# Substitutions in a minibinder against a DUF1508 domain-containing protein

The target was a DUF1508 domain-containing protein.

Target sequence: MPGHYIIKQSNAAQPYHFVLRADNNHVILTSENYASKQGALKGIASCQINSPDDGRYQRKQSTAAQPYSFVLKAGNGEIIGRSENYTTEASRETGIASVKVNGPTSDIRDETT

Starting minibinder: DKKNLDEAIEFLDGLDVDPFLRAPRGARILFFQLLAEDIDAMKDPKERRRAKRILRRKKKEFLKERAKNKNVSEEELDEIERRFDKLLSQ

Computed backbone of the complex, before any changes:
């Protein structure tokens, strides 16, 4: 069963963002920040469209203790969202697979109101 | 607001028709709804013309992919084309 998106609001200057949760409620992708809810919804639409395409994932590695991560990108290179950090390359790849499976969900929940 | 306009143009320009055709119907509907709202909010005729120029280019790409695509029903392809045309008529 696929997961869901949640639109969230903070007290920051760009207060809107979304997360994608897997079917076990784990957050698997966190969006950029947006100035408006409509911006967050556009990010969700972009995620739904682009998440099945492996070519949209940029795999990243740092020198930190949890060095592996990824970003998901739109066709024009704009970052849609970012993963958590992983300790292994294999767990990063599992995270990518989870975003591919869950990203097409039409279940969008709004926690901003 | 210029920043919201730039986001709308980037949203439209970032559309790749091939993955769009493979996306769930709900994602395509949301895309068109959000873009319709953006175009409706554009009061400057120059901004609307720029958005529509990009939209016409994306429709041309859709028509090319439609001619090659056998995996999406004709009914669904007709709906997509109607939604492009509705946006262009705004």
């Amino acid at each position: 069963m696929p997961g869901h998106y949640i639109i969230k609001q903070s007290n920051a200057a760009q207060p809107y963002h979304f997360v994608l949760r897997a079917d076990n409620n784990h957050v698997i992708l966190t969006s950029e920040n947006y100035a408006s809810k409509q911006g967050a919804l556009k990010g969700i639409a972009s995620c739904q469209i682009n998440s099945p395409d492996d070519g949209r994932y940029q795999r990243k590695q740092s020198t930190a203790a949890q060095p592996y991560s990824f970003v998901l990108k739109a066709g024009n290179g704009e970052i849609i969202g970012r993963s958590e950090n992983y300790t292994t390359e294999a767990s990063r790849e599992t995270g990518i697979a989870s975003v591919k499976v869950n990203g097409p969900t039409s279940d969008i929940r709004d926690e901003t109101t | 607001d210029k920043k919201n306009l730039d986001e709308a143009i980037e949203f439209l320009d970032g559309l790749d028709v091939d993955p769009f055709l493979r996306a769930p119907r709900g994602a395509r509907i949301l895309f068109f709804q959000l873009l319709a709202e953006d175009i409706d909010a554009m009061k400057d005729p120059k901004e609307r013309r720029r958005a529509k120029r990009i939209l016409r280019r994306k429709k041309k790409e859709f028509l090319k992919e439609r001619a090659k695509n056998k995996n999406v029903s004709e009914e669904e392809l007709d709906e997509i084309e109607r939604r492009f045309d509705k946006l262009l008529s705004q």

All structures and binding effects described here were computed, and none were measured.

## Design 1: E7L and D38K

Binder E7, in helix 1, grazed target K42. D38, in helix 3, salt-bridged that lysine and hydrogen-bonded to target Q38. With both substitutions, predicted binding was far worse than for the starting design, which remained the incumbent. No reliable pose emerged. Removing two acids and putting a positive charge beside target K42 probably caused repulsion.

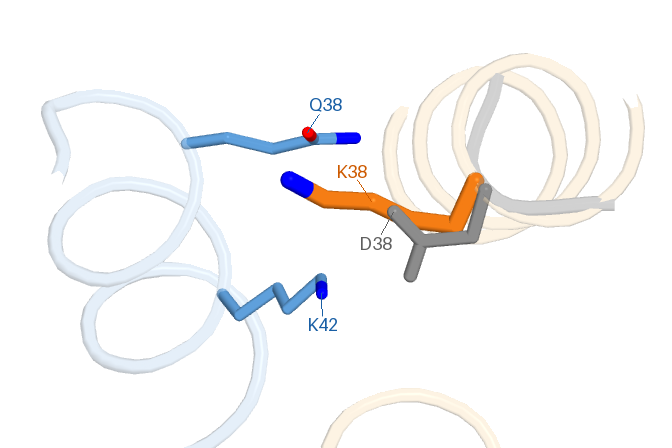
D38K on the earlier pose near target Q38 and K42, with the old side chain gray, the new one orange and target residues blue. Dashes in these pictures mark polar contacts in a single prediction; the discussion ignores those that don't recur across predictions.

## Design 2: P19W and D38E

Binder P19, in helix 2, brushed target I49 and R56, while D38 paired with target K42. The variant's predicted binding was far inferior, with no dependable pose. Glutamate kept the charge, so its extra length or the tryptophan's bulk may have been responsible.

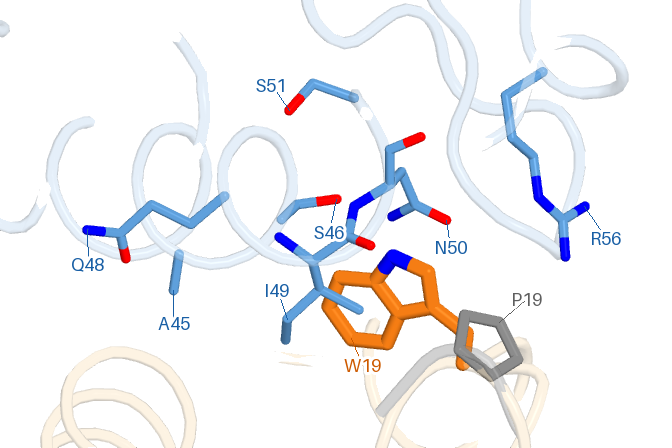
P19W overlaid on the earlier pose, near target I49, N50 and R56.

## Design 3: E7F and F11I

Binder E7 lay at the edge of target K42, and F11, a turn along helix 1, packed against target K42 and A45. The pair was expected to bind far less tightly, and the complex could not be modelled confidently. Branched isoleucine might have covered that surface less well than a flat ring, though E7F could also have mattered.

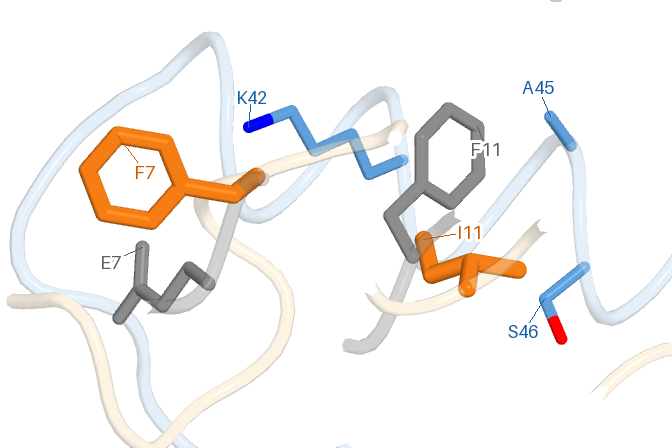
F11I and E7F on the earlier pose, beside target K42, A45 and S46.

## Design 4: F20Y and A27R

Binder F20, in helix 2, rested on target I49, and A27, in helix 3, on target Q48. Predicted affinity sank far below the incumbent's, and the pose was uncertain. Both substitutions added size and polarity, perhaps more than these packing sites could hold.

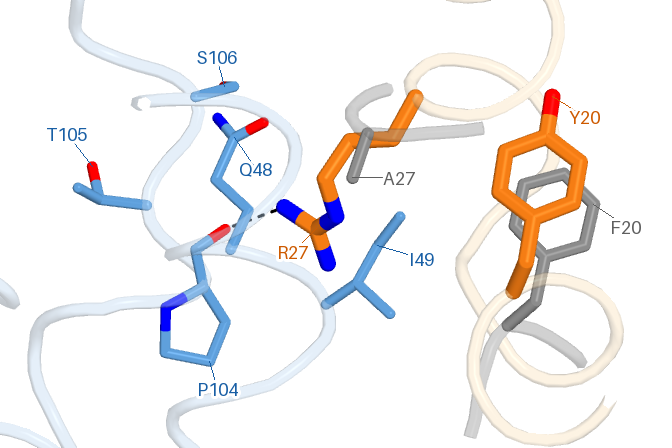
A27R and F20Y with target Q48, I49 and P104.

## Design 5: F31W and L34Y

In binder helix 3, F31 contacted target I49, and L34 contacted target L41 and K42. Binding was predicted to be much poorer. The larger rings kept those partners and Y34 also reached target A45, but binder L30 lost A45 and binder D38 lost its hydrogen bond to target Q38. The extra bulk may have pushed the helix out of place.

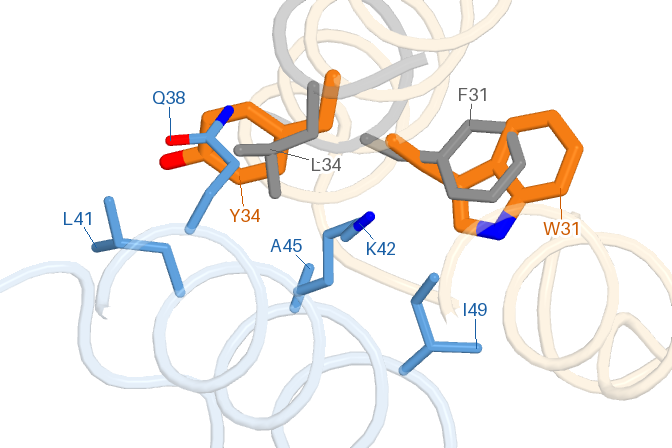
L34Y and F31W with target L41, K42, A45 and I49.

## Design 6: G14I and F20I

Binder G14, in helix 1, skimmed target G75 and N76, while F20 packed on target I49. With both isoleucines, modelled engagement was far worse. I14 met target S46 and A74, and I20 kept target I49, but binder F11 came off target A45. The new packing may have disturbed a more valuable contact.

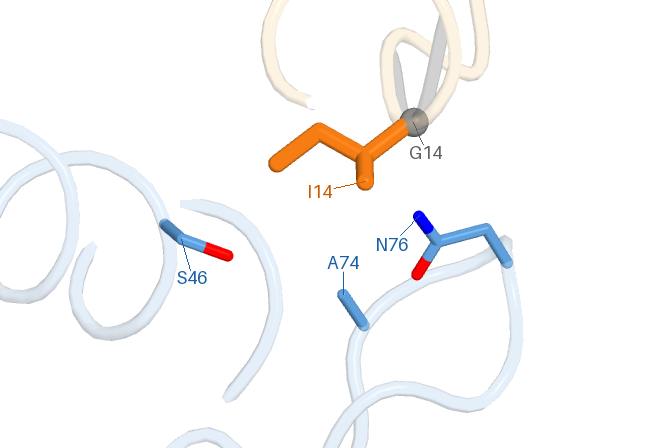
G14I beside target S46, A74 and N76.

## Design 7: G14F and P19L

Binder G14 had only faint contact with target G75 and N76, as did P19 with target I49 and R56. Predicted binding was about the same as the incumbent's, so neither substitution was kept. F14 lay against target N76 and L19 against target D53. Hydrophobic groups meeting polar ones plausibly offered little.

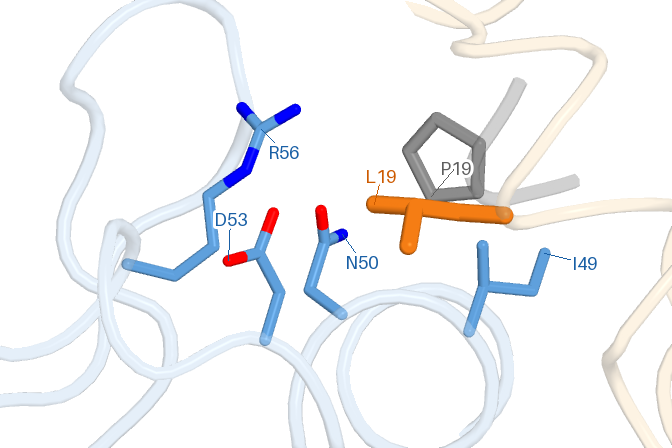
P19L among target I49, N50, D53 and R56.

## Design 8: G14V and L30F

Binder G14 sat by the target's G75–N76 loop, and L30, in helix 3, packed on target A45. This variant was expected to bind about as tightly as the incumbent, which stayed. V14 contacted target S46 and A74, and F30 added target L41 and I108. Binder D38 lost its hydrogen bond to target Q38, possibly offsetting those gains.

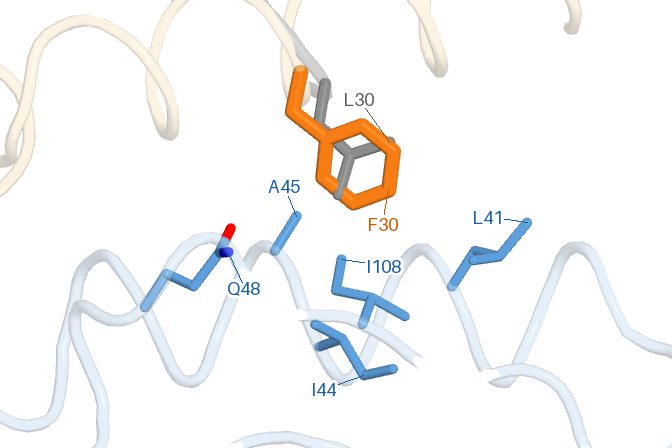
L30F near target L41, A45 and I108.

## Design 9: F11I and F20L

Binder F11 covered target K42 and A45, and F20 covered target I49. Computed affinity dropped far below the incumbent's, with no trustworthy pose. F11I had now appeared in two such variants, which cast suspicion on it without isolating it.

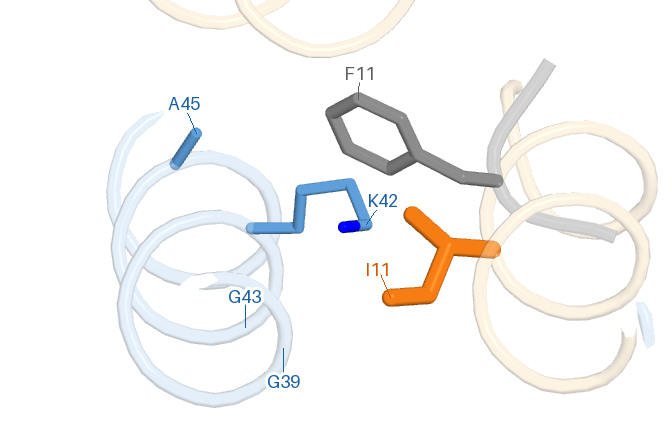
F11I near target G39, K42, G43 and A45.

## Design 10: E10S and D85N

Binder E10, in helix 1, made a backbone hydrogen bond to target N76, with its charge close to target E78. D85, in helix 5, had no lasting target contact. Binding was predicted to be better, and this design became the incumbent. S10 kept the backbone bond and both packed against and hydrogen-bonded to target E78. Replacing repulsion with a hydrogen bond was the likeliest reason, although N85, still away from the target, was not tested separately.

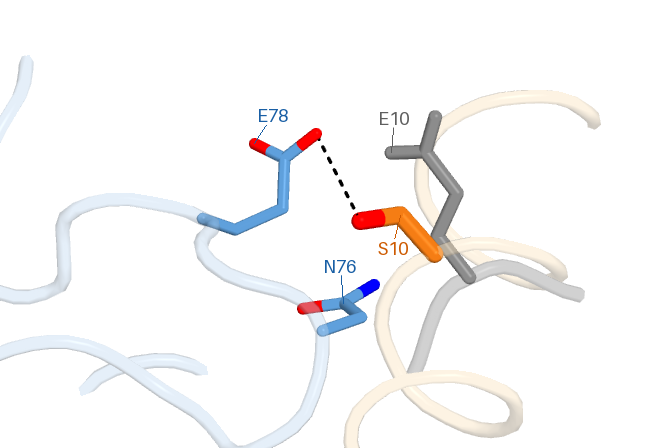
E10S with target N76 and E78.

## Design 11: A23S and L30R

Binder A23, in the loop before helix 3, touched target I49, and L30 touched target A45. With these substitutions, predicted engagement was far worse than the new incumbent's. S23 stayed on target I49, R30 hydrogen-bonded to target Q48, and binder R22 gained a salt bridge with target D53. The polar gains apparently could not replace hydrophobic packing.

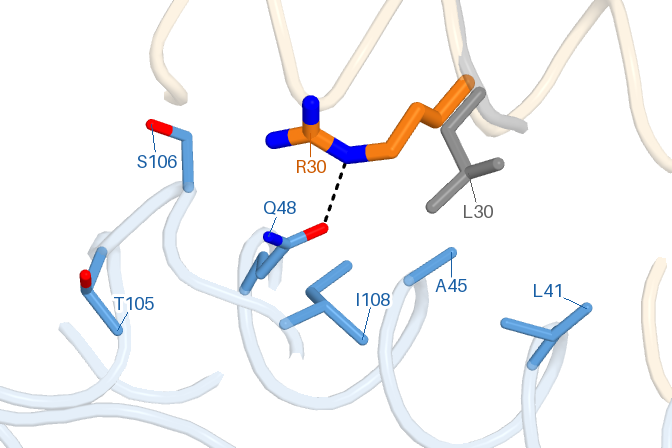
L30R near target L41, A45 and Q48.

## Design 12: A8S and S10F

Binder A8, in helix 1, just reached target K42, while S10 hydrogen-bonded to target N76 and E78. Modelled binding was inferior. S8 gained a hydrogen bond to target K42. F10 kept the backbone bond to target N76 and packed on E78, but could not hydrogen-bond to that carboxylate, which may have been the larger effect.

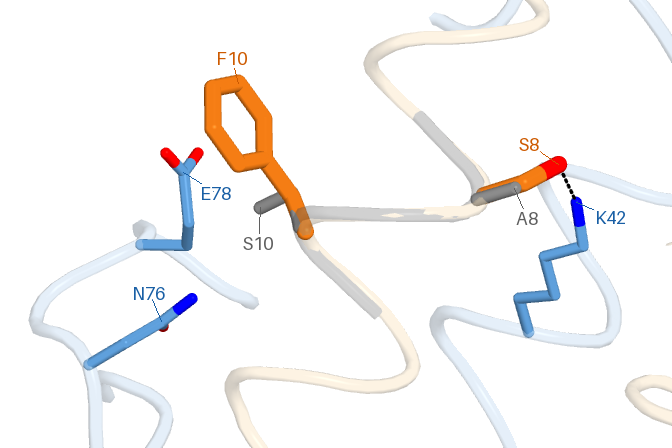
S10F and A8S with target K42, N76 and E78.

## Design 13: P19L and F20L

Binder P19 lightly touched target I49, N50, D53 and R56, and F20 packed on I49. The pair was predicted to bind more tightly and was carried forward. L19 now packed against all those target residues, while L20 held I49. Since P19L had brought no gain alongside G14F, the smaller neighbour may have let it settle, though the background also differed. F20L's acceptance here pointed further toward F11I in design 9.

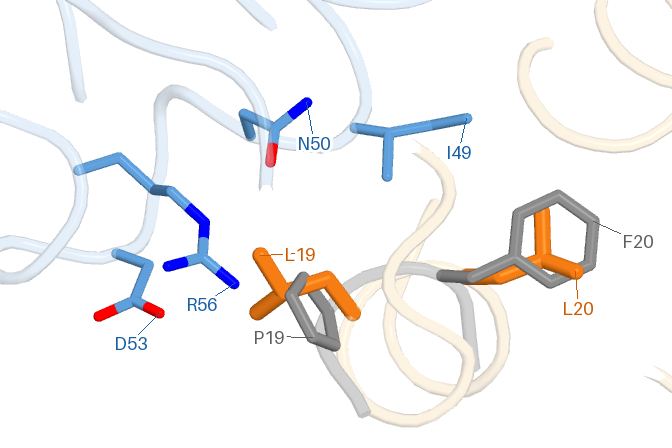
P19L and F20L with target I49, N50, D53 and R56.

## Design 14: A27N and D38T

Binder A27 rested on target Q48, and D38 packed against and salt-bridged target K42. Predicted affinity fell below the incumbent's. N27 added a hydrogen bond to the target P104 backbone, and binder F31 reached target A45. However, T38 offered target K42 only a hydrogen bond, binder E7 lost its own salt bridge to K42, and binder A23 left target I49. The lost charge pairing probably contributed.

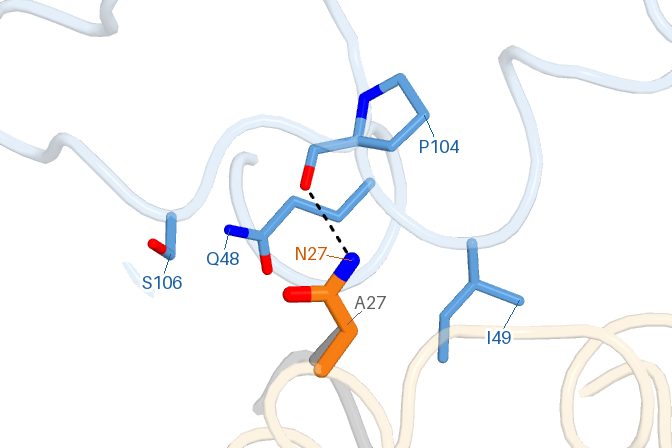
A27N near target Q48, I49, P104 and S106.

## Design 15: L19R and L34R

Binder L19 covered the patch around target I49 and R56, and L34 lay on target L41 and K42. Binding was expected to be far poorer, and no convincing pose was found. Each arginine replaced hydrophobic packing with positive charge near a basic target residue, so either could have been responsible.

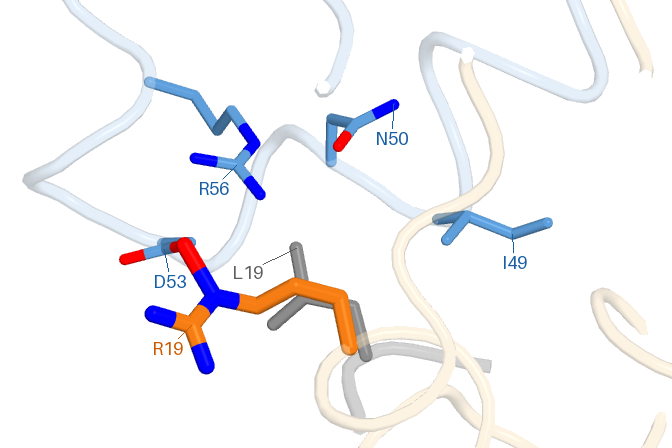
L19R with target I49, N50, D53 and R56.

## Design 16: D13Q and L34K

Binder D13, in helix 1, grazed target N76, while L34 packed on target L41 and K42. Modelled engagement was much worse. Q13 and K34 kept the same partners and binder F31 gained target A45, but the salt bridge from binder E7 to target K42 disappeared. As with arginine, a positive charge at position 34 seemed ill suited to this site.

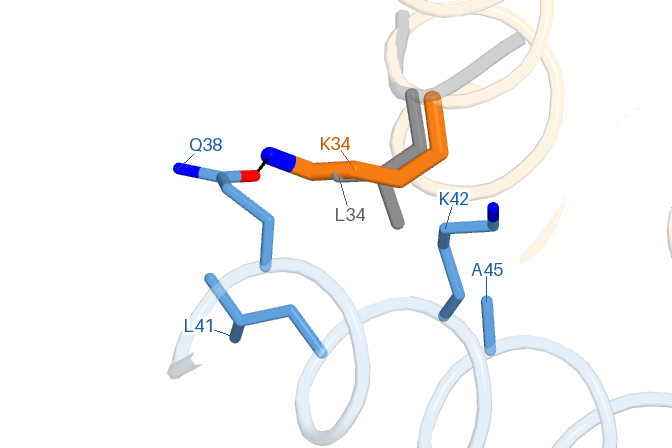
L34K with target Q38, L41, K42 and A45.

## Design 17: A8G and E37P

Binder A8 brushed target K42, and E37, in helix 3, hydrogen-bonded to target Q38. Predicted binding was essentially unchanged, and the incumbent stayed. G8 remained marginal, P37 made no steady contact, and binder D13 gained a hydrogen bond to target N76. The E37 bond was either dispensable or compensated.

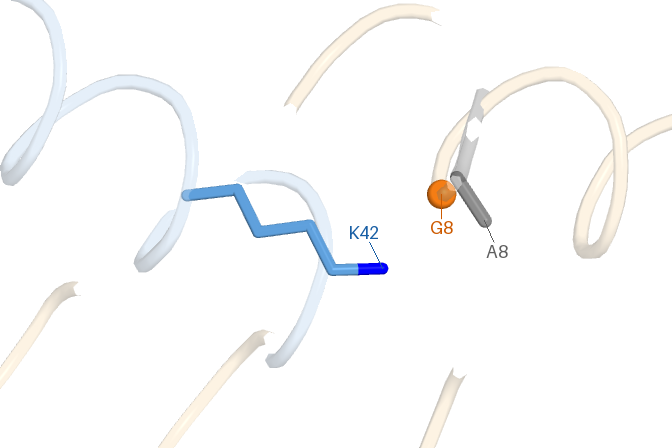
A8G beside target K42.

## Design 18: F11K and D16Q

Binder F11 packed on target K42 and A45. D16, in the loop after helix 1, salt-bridged target R56 while lying near target D53. The variant was predicted to bind far less tightly and had no reliable pose. Trading the ring for a charge beside target K42 and removing the partner of target R56 were both plausible causes.

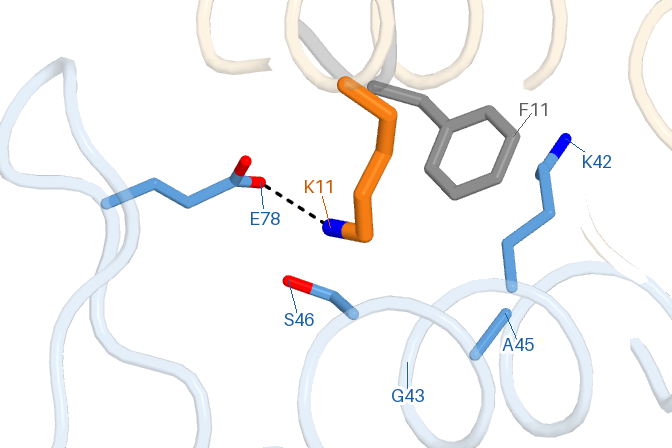
F11K near target K42, A45 and S46.

## Design 19: L5V and G26A

Neither binder L5, in helix 1, nor G26, in helix 3, contacted the target steadily. Predicted affinity rose above the incumbent's, and both substitutions were kept. V5 stayed clear of the target, A26 just reached target S106, and binder D13 gained a hydrogen bond to target N76. These contacts hardly explained the gain. Alanine may have stabilised helix 3, but it was not tested alone.

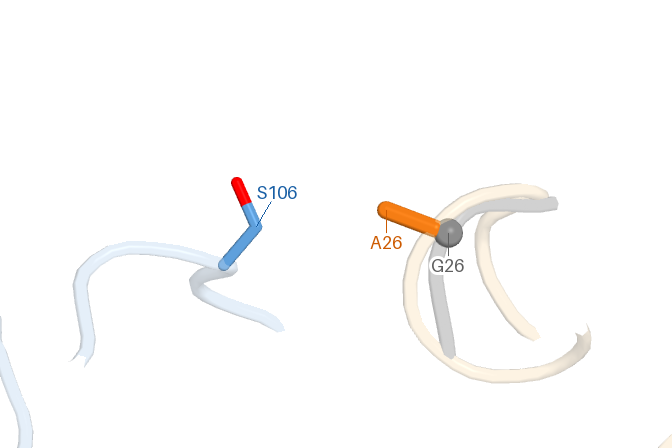
G26A beside target S106.

## What the target wants from a binder

Design 19 was the best overall, carrying L5V, E10S, P19L, F20L, G26A and D85N. It had a confidently modelled interface and was predicted to bind far better than the start.

Final sequence: DKKNVDEAISFLDGLDVDLLLRAPRAARILFFQLLAEDIDAMKDPKERRRAKRILRRKKKEFLKERAKNKNVSEEELDEIERRFNKLLSQ

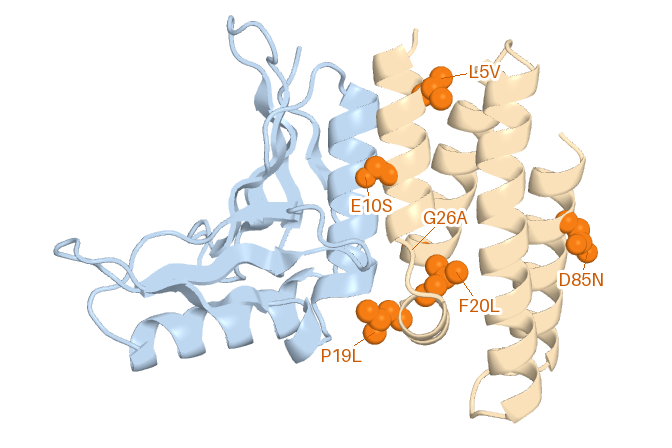
The final complex, with the target pale blue, the binder pale orange and substituted side chains as orange spheres.

Substitutions always came in pairs, so individual preferences remain inferences. The predictions favored hydrophobic cover along the target helix from L41 to I49: binder F11 and L34 around target K42, L30 on target A45, and L19, L20 and F31 around target I49. They also favored keeping small binder A23 and A27 against target I49 and Q48.

Around that core, the predictions favored acids at binder 7 and 38 for target K42, aspartate at binder 16 for target R56, and a small, neutral hydrogen-bonding residue at binder 10 near target N76 and E78. Binder positions 8, 14 and 37 tolerated some changes without a net gain.

The predictions argued against replacing binder F11, enlarging F31 and L34 together, or placing positive charge in the packing core, especially beside target K42.